Q: What are the two proteins here?

A: The target is a Mov34/MPN/PAD-1 family protein from Nitrososphaeria, possibly one domain of it. The binder is an 88-residue minibinder.

Target sequence: MSHLKIAIRVSQLIILNQTANLSNPYESCALLLGSKKENLFEIKEVIPMNNRDSSEVSFTMDEIELLKIYKYAESLNTSVVGIFHSHPSKPFPSETDKTFMEINPIPWLIKSTITEEMRCFIFSDSSRGKIDGIEEIEIVIVKD

Starting binder sequence: MEDKIEKPKKRIIRIIKRLIEVLKDDPDEQEFLKRLLDEVAEDDSDSLSMFLMIAYNIYRRSKDKLGGHAEEIQKELNKAFKLMRKSQ

Structure prediction before any mutation:
């Protein structure tokens, strides 16, 4: 059984919190570039994204910006290993989030701007006893 | 029997082409969809989920313009989502 974890450096956590705070009360997003080694997702870079259709209840990614970030990751021989999302509600995936999580089986880091709680979820193969296919994974804070 | 092992890329390309055909009266989406099609056709990387997410977002925001085609395209998107999950 895997015990998936995501490692976040203190400097990266600061960027994520700033991203959420600057967008509040609107939802925010960032892409997390890095790699996966065994059961550990490591973040090398946090790339905040604009929410072009500013919304307190949903986030719409700028598709042009998304394409540019994926090309940038390729140029560095890295990949998008996670997605950060802030909610002005509870730190759990929305139904829209779950739809995208099903085809993006990478960490989804979700912060509540109300409770300040940050949790991480991943869509995983549930053949080993997880019926909904989404599991919470551990966030490990690493000192720079 | 038929292509039970259809690659997600082929279906994503078909969906984008269908969106281009249906959204003829939206020149901004037309231009972006054609660029998206070129990007997905040349890509052999791990970016297929991103292309599917983009196509789905365009579908959602264009649903009123799709008219009677919306159900067809949603069914194709659902099939693409299932293929992507199996390829994980």
């Amino acid at each position: 059984m895997s015990h998936l974890k995501i490692a976040i450096r203190v400097s990266q956590l600061i960027i994520l919190n700033q991203t959420a705070n600057l967008s509040n009360p609107y939802e925010s997003c960032a892409l997390l570039l890095g790699s996966k080694k065994e059961n550990l997702f490591e973040i090398k870079e946090v790339i905040p994204m604009n929410n072009r259709d500013s919304s307190e209840v949903s986030f719409t990614m700028d598709e042009i910006e998304l394409l540019k970030i994926y090309k940038y990751a390729e140029s560095l021989n890295t990949s998008v290993v996670g997605i950060f999302h802030s909610h002005p509600s509870k730190p759990f995936p929305s139904e829209t989030d779950k739809t995208f999580m099903e085809i993006n089986p990478i960490p989804w880091l979700i912060k509540s701007t109300i409770t300040e709680e940050m949790r991480c979820f991943i869509f995983s193969d549930s053949s080993r006893g997880k019926i909904d296919g989404i599991e919470e994974i551990e966030i490990v804070i690493v000192k720079d | 029997m038929e292509d039970k092992i259809e690659k997600p890329k082929k279906r994503i390309i078909r969906i984008i082409k269908r969106l281009i055909e249906v959204l003829k009266d939206d020149p901004d989406e037309q231009e972006f969809l054609k660029r998206l099609l070129d990007e997905v056709a040349e890509d052999d990387s791990d970016s297929l989920s991103m292309f599917l997410m983009i196509a789905y977002n365009i579908y959602r925001r264009s649903k009123d313009k799709l008219g009677g085609h919306a159900e067809e395209i949603q069914k194709e998107l659902n099939k693409a989502f299932k293929l992507m999950r199996k390829s994980q």

Q: How does the starting design sit on the target?

A: Three binder helices share the work. Helix 3 is central: M50, F51 and I54 face the target's helix residues E63, L66, L67 and Y70, while M53 and Y56 reach target F100. Helix 2 adds F32, which packs on E63, I64 and L67, and E39, which forms a salt bridge with K71. Helix 4 places F81 and M84 against I103, and R85 pairs with E102. Nothing here has been tested at the bench: the structures and the effects on binding all come from computation.

Q: Start in helix 3. What about M53D?

A: M53 packs on target F100, an aromatic surface. The variant is a poorer predicted binder, so M53 stays in the template. The model does not settle on a position for D53. A likely reason is that a short, charged side chain is a poor partner for an aromatic ring.

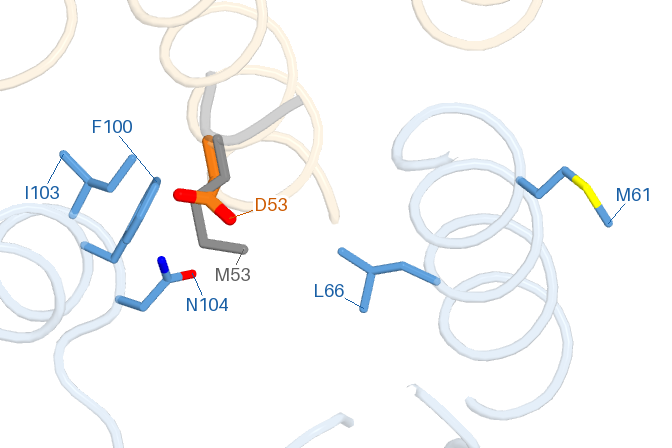
Close-up of M53D, with the old side chain in gray, the new one in orange and target residues M61, L66, F100, I103 and N104 in blue. Throughout, dashed lines are the polar contacts of just the one model drawn; a bond that most other predictions lack is treated as absent in the text.

Q: And M50K, one turn earlier in the same helix?

A: M50 lies against target L66, L67 and Y70, so this substitution puts a charge where a greasy side chain was. The variant is predicted to bind better, and K50 enters the template. K50 keeps its contact with Y70 and forms a salt bridge with E74. That new charge pairing probably repays the lost contacts with the leucines.

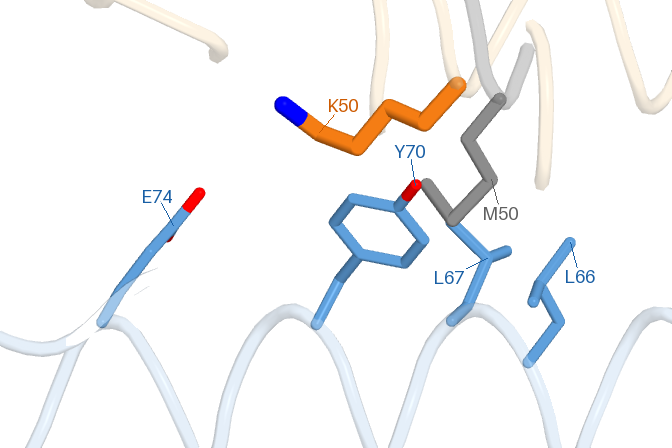
Close-up of M50K with target residues L66, L67, Y70 and E74.

Q: With K50 in place, move to helix 4. What does R85Y do?

A: R85 makes a salt bridge with target E102. Computed binding goes down by a large margin, and the template keeps R85. Y85 has no reliable predicted position. Tyrosine is neutral, so it cannot replace the charge pairing with E102, which may account for much of the loss.

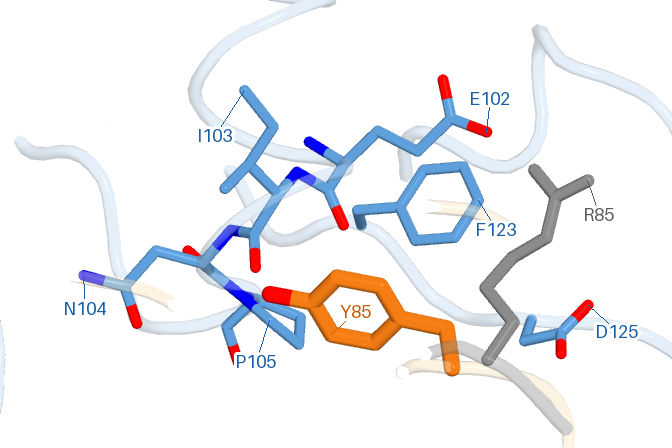
Close-up of R85Y, the variant laid onto the earlier design's pose, with target residues E102, I103, N104, P105, F123 and D125.

Q: Back to position 53, this time with an aromatic: M53F?

A: In the current template, M53 touches target F100, I103 and N104. The predicted effect of phenylalanine is positive, and F53 is carried forward. It keeps F100 and N104, gives up I103, and gains M61, L66, Y70 and I83. The larger aromatic side chain seems to suit this mostly hydrophobic pocket.

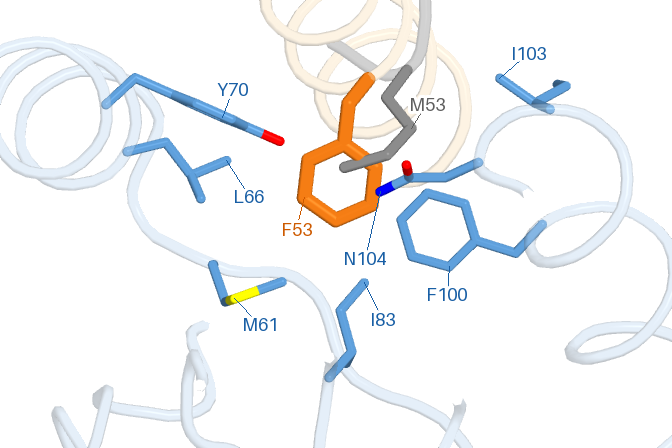
Close-up of M53F with target residues M61, L66, Y70, I83, F100, I103 and N104.

Q: Next to F53 is I54. What if it loses one carbon, as I54V?

A: I54 packs on target L66, L67 and Y70. Small as the change looks, the variant is predicted to bind much worse, and I54 stays. V54 still meets L66 and now touches E63, but it no longer reaches L67 or Y70. The shorter side chain probably fills this site less well.

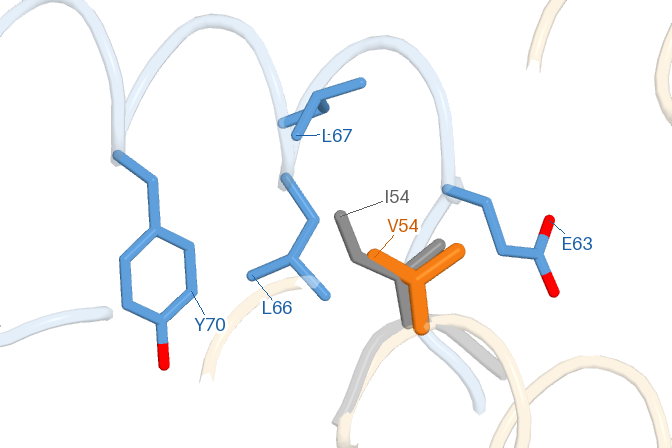
Close-up of I54V with target residues E63, L66, L67 and Y70.

Q: Now two substitutions together: F53D and M84W?

A: F53 packs on target M61, L66, Y70, I83, F100 and N104, whereas M84, in helix 4, has no lasting contact with the target in this template. The pair makes a poorer predicted binder, and neither substitution is kept. D53 is left with a hydrogen bond to Y70, and W84 only grazes N104 and P105. Losing the hydrophobic contacts at 53 is a plausible cause, though the pair does not separate the two effects.

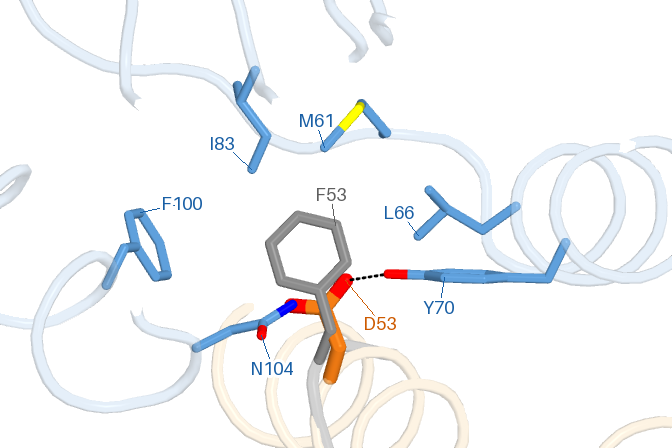
Close-up of F53D with target residues M61, L66, Y70, I83, F100 and N104.

Q: Y56E replaces an aromatic with an acid. How does that fare?

A: Y56 packs on target T99, F100 and I103. Computed binding hardly moves, so the template keeps Y56. E56 loses T99 but still lies against F100 and I103. Those two retained contacts may be why the change is tolerated.

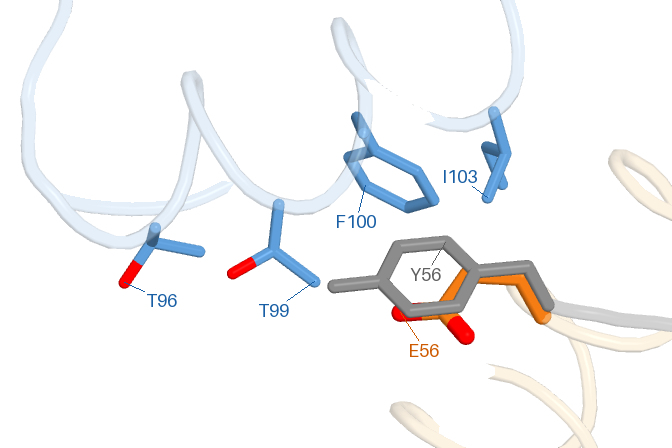
Close-up of Y56E with target residues T96, T99, F100 and I103.

Q: What of F53V combined with M84Y?

A: F53 is the broad contact already described, and M84 still has no steady target partner. The variant is predicted to bind worse, and the template is unchanged. V53 retains only N104, while Y84 finds no steady contact. Valine is probably too small to fill the space that phenylalanine occupies, but again the two substitutions were made together.

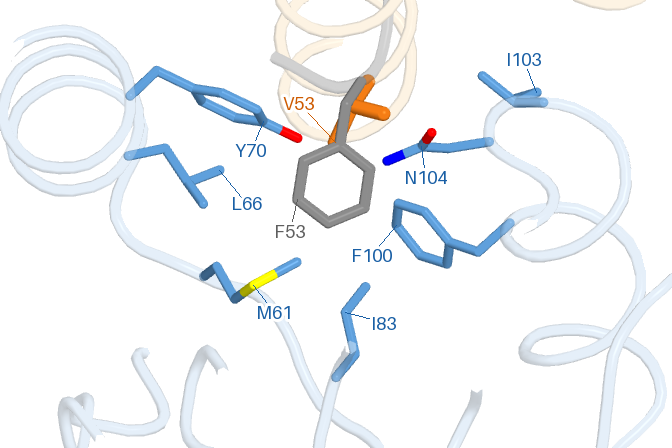
Close-up of F53V with target residues M61, L66, Y70, I83, F100, I103 and N104.

Q: Position 54 again, now with a polar ring: I54H?

A: I54 sits against L66, L67 and Y70 of the target. The predicted effect is strongly negative, and isoleucine remains. The model cannot place H54 with any certainty. Histidine is more polar than isoleucine, which likely makes it a poor match for the two leucines.

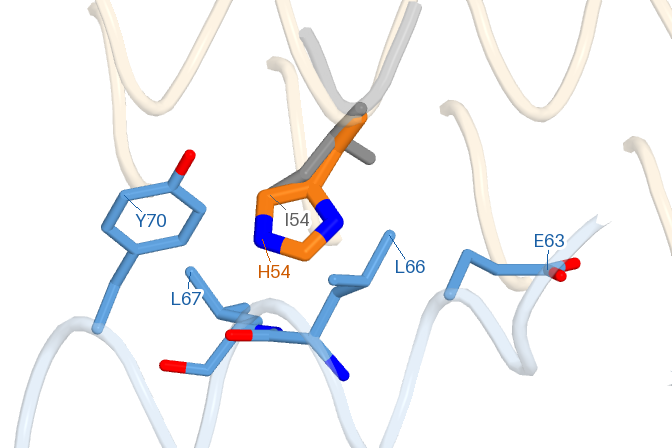
Close-up of I54H, the variant laid onto the earlier design's pose, with target residues E63, L66, L67 and Y70.

Q: In helix 4, what happens with F81V?

A: F81 packs on target E102, I103 and P105. With valine the variant is a better predicted binder, and V81 joins the template. V81 keeps E102 and I103 but drops P105. Nearby, S49 gains a hydrogen bond to the backbone of I103, and M84 now packs on I103. Perhaps the smaller side chain leaves its neighbors more room around I103.

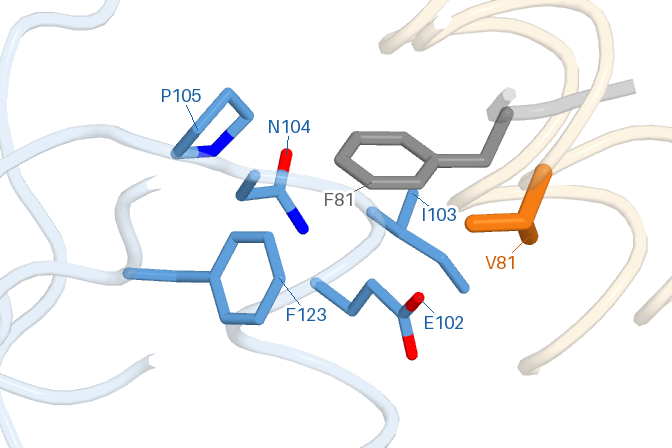
Close-up of F81V with target residues E102, I103, N104, P105 and F123.

Q: R60Q removes a positive charge from helix 3. Does it matter?

A: R60 packs on target T60 and F100, with no acidic partner. Predicted binding is about the same, and R60 stays. Q60 keeps F100 and exchanges T60 for T96. Since the arginine had no salt bridge to lose, a neutral polar side chain may serve nearly as well.

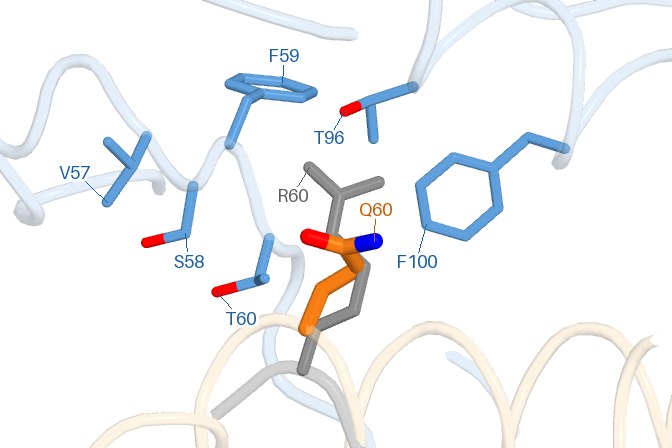
Close-up of R60Q with target residues V57, S58, F59, T60, T96 and F100.

Q: F32K comes with I58V. What do those two do?

A: F32, in helix 2, packs on target E63, I64 and L67; I58, in helix 3, packs on E63. Computed binding goes down, and both original residues are retained. K32 gains a salt bridge with D62 but sits near the like charge of R52 and loses L67. V58 still touches E63. The new charge pairing apparently does not make up for the lost aromatic, though I58V may contribute.

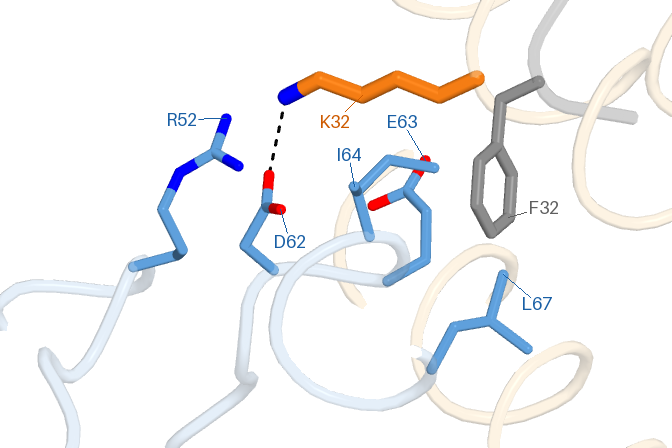
Close-up of F32K with target residues R52, D62, E63, I64 and L67.

Q: Y56E returns, now paired with I58L. What is the result?

A: Y56 touches target T99, F100 and I103, and I58 touches E63. This variant is predicted to bind better, so E56 and L58 both enter the template. E56 keeps F100 and I103, and L58 keeps E63. The direct contacts do not explain the gain. Y56E alone was neutral in an earlier template, which hints at I58L or the combination, but I58L was not tried by itself.

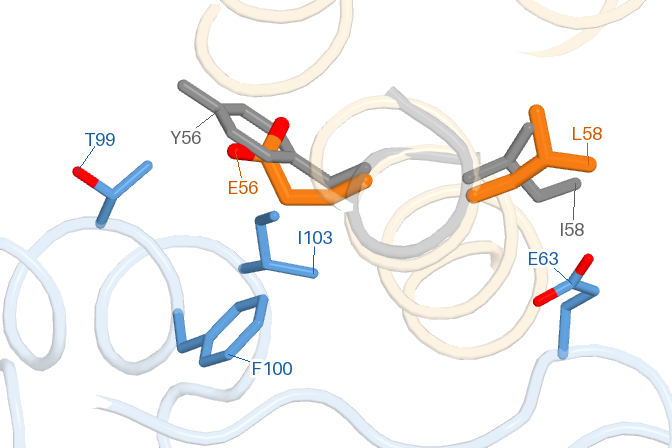
Close-up of Y56E and I58L with target residues E63, T99, F100 and I103.

Q: If lysine is a doubtful swap at 32, how about a hydrophobic one, F32L?

A: F32 still packs on target E63, I64 and L67. The variant is a far poorer predicted binder, and F32 stays. L32 holds E63 and I64 but loses L67, as K32 did. Being greasy is evidently not enough here; the size of the aromatic ring may be what counts.

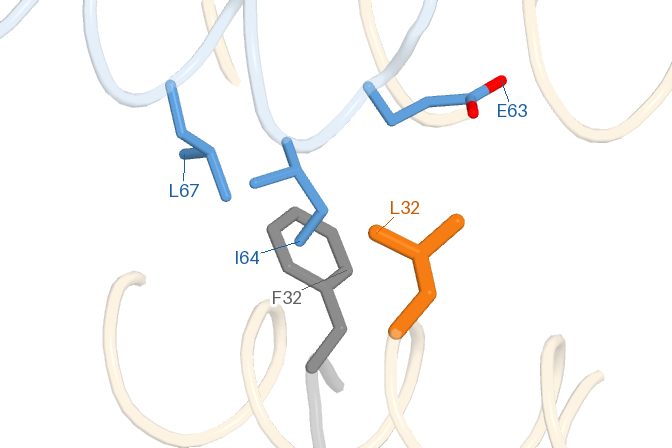
Close-up of F32L with target residues E63, I64 and L67.

Q: What about S49A together with M84N?

A: S49 makes a hydrogen bond to the backbone of target I103, and M84 packs on I103. The predicted effect is negative and large, so both residues remain. A49 makes only slight contact with I103 and N104, and N84 has no steady partner. Two ties to I103 are weakened at once, and this variant cannot say which matters more.

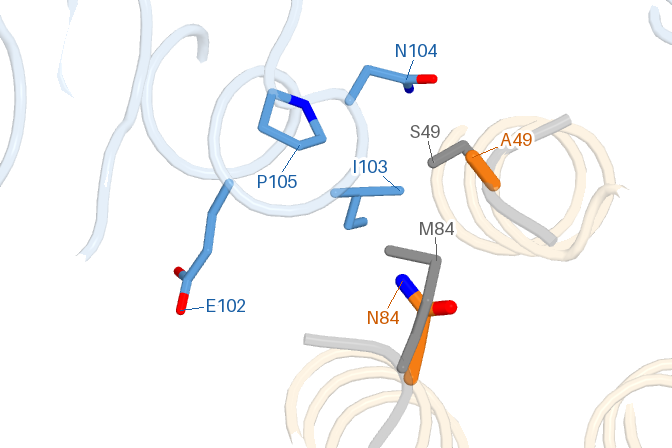
Close-up of S49A and M84N with target residues E102, I103, N104 and P105.

Q: Then take S49A alone?

A: The template is the same, with S49 hydrogen bonded to the backbone of I103. On its own, the substitution leaves predicted binding roughly level, and S49 is kept. A49 again makes only slight contact with I103 and N104. The hydrogen bond therefore seems dispensable, and the large loss in the paired variant points toward M84N: polar asparagine is a weak substitute for methionine against I103.

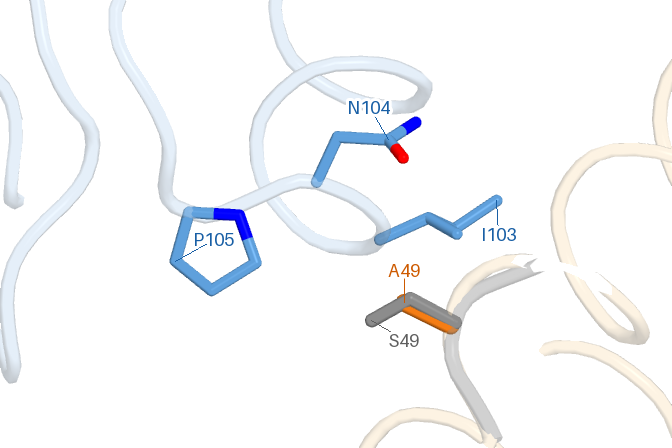
Close-up of S49A with target residues I103, N104 and P105.

Q: N57A with R60Q removes more polar groups. What follows?

A: N57 hydrogen bonds to the backbone of target M61 and packs on M61, L66 and F100. R60 packs on T60 and F100 and hydrogen bonds to the backbone of T96. Computed binding is little changed, and the template stands. A57 keeps M61 and F100 and meets E63; Q60 touches T96 and F100. The packing that survives may offset the lost hydrogen bonds.

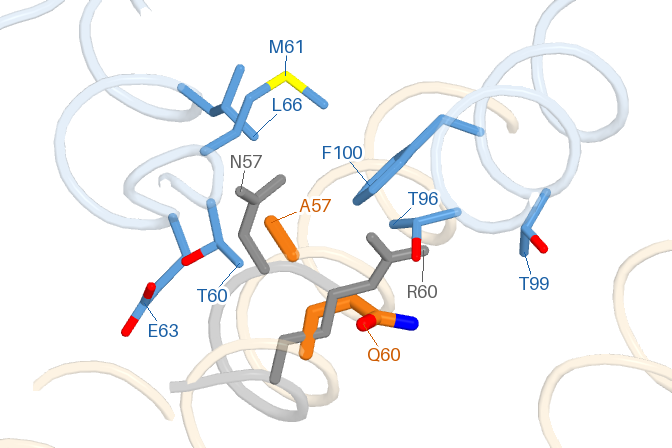
Close-up of N57A and R60Q with target residues T60, M61, E63, L66, T96, T99 and F100.

Q: And E39L with L52G?

A: E39 packs on target L67 and K71 and forms a salt bridge with K71, while L52 only brushes I103. The variant is predicted to bind much worse, and neither substitution is adopted. L39 keeps L67 but loses K71; G52 still just brushes I103. The missing charge pairing is a reasonable suspect, but the glycine's share is unknown.

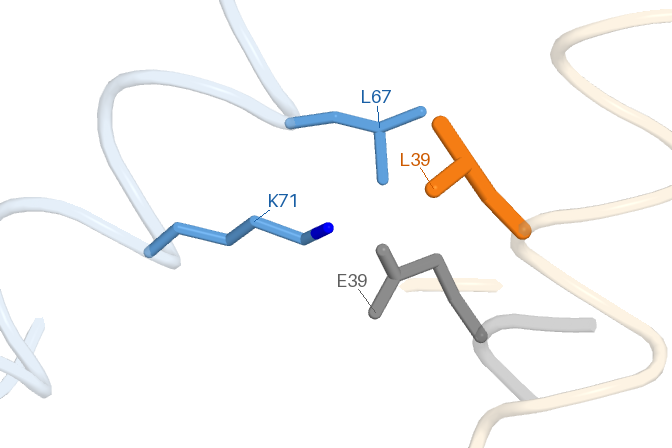
Close-up of E39L with target residues L67 and K71.

Q: What if K50T and I54D are made together?

A: K50 packs on target Y70 and forms a salt bridge with E74; I54 packs on E63, L66, L67 and Y70. Computed binding falls sharply, and the template keeps both residues. Neither T50 nor D54 gets a dependable position. Threonine cannot supply the lysine's charge, and aspartate is ill suited to the leucines, though their separate costs are not resolved.

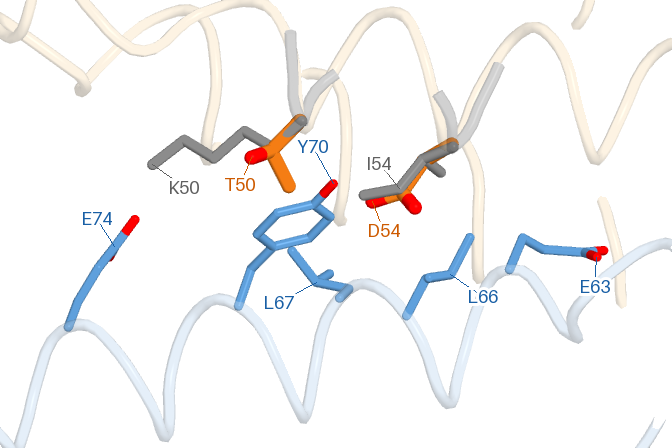
Close-up of I54D and K50T, the variant laid onto the earlier design's pose, with target residues E63, L66, L67, Y70 and E74.

Q: Which design stands at the end?

A: The template carrying M50K, M53F, Y56E, I58L and F81V. It is a far better predicted binder than the starting design.

Final binder sequence: MEDKIEKPKKRIIRIIKRLIEVLKDDPDEQEFLKRLLDEVAEDDSDSLSKFLFIAENLYRRSKDKLGGHAEEIQKELNKAVKLMRKSQ

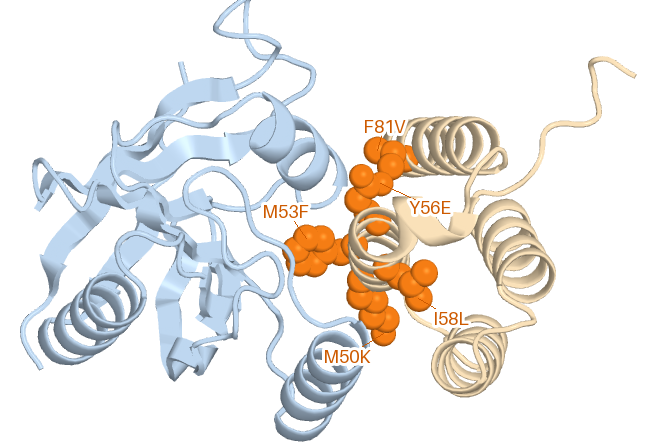
The whole final complex, with the target in pale blue, the binder in pale orange and the side chains that differ from the start as orange spheres.

Q: So what does this target want from a binder?

A: The predictions favor a hydrophobic core edged with well-placed charges. At 53, a large aromatic suits the pocket formed by target M61, L66, Y70, I83 and F100; aspartate does poorly there, and so does valine, though it was tried only alongside M84Y. At 54, keep isoleucine against L66, L67 and Y70: valine and histidine each cost a lot, as does aspartate paired with K50T. At 32, keep phenylalanine, since leucine is much worse and lysine, tried with I58V, is also worse.

Around that core, match the target's charges. Lysine at 50 suits E74, and arginine at 85 suits the acidic E102 and, in the final model, D125. Glutamate at 39 probably earns its place beside K71, although its only test included L52G.

Near I103, valine at 81 is favored over phenylalanine, and methionine at 84 looks worth keeping. Positions 49 and 60 tolerate the changes tried, as does 57 when altered with 60. Glutamate at 56 is acceptable, and leucine at 58 is promising but unproven alone. Above all, avoid placing acids against the hydrophobic patch, trimming side chains that fill it, or discarding a charge that has a partner.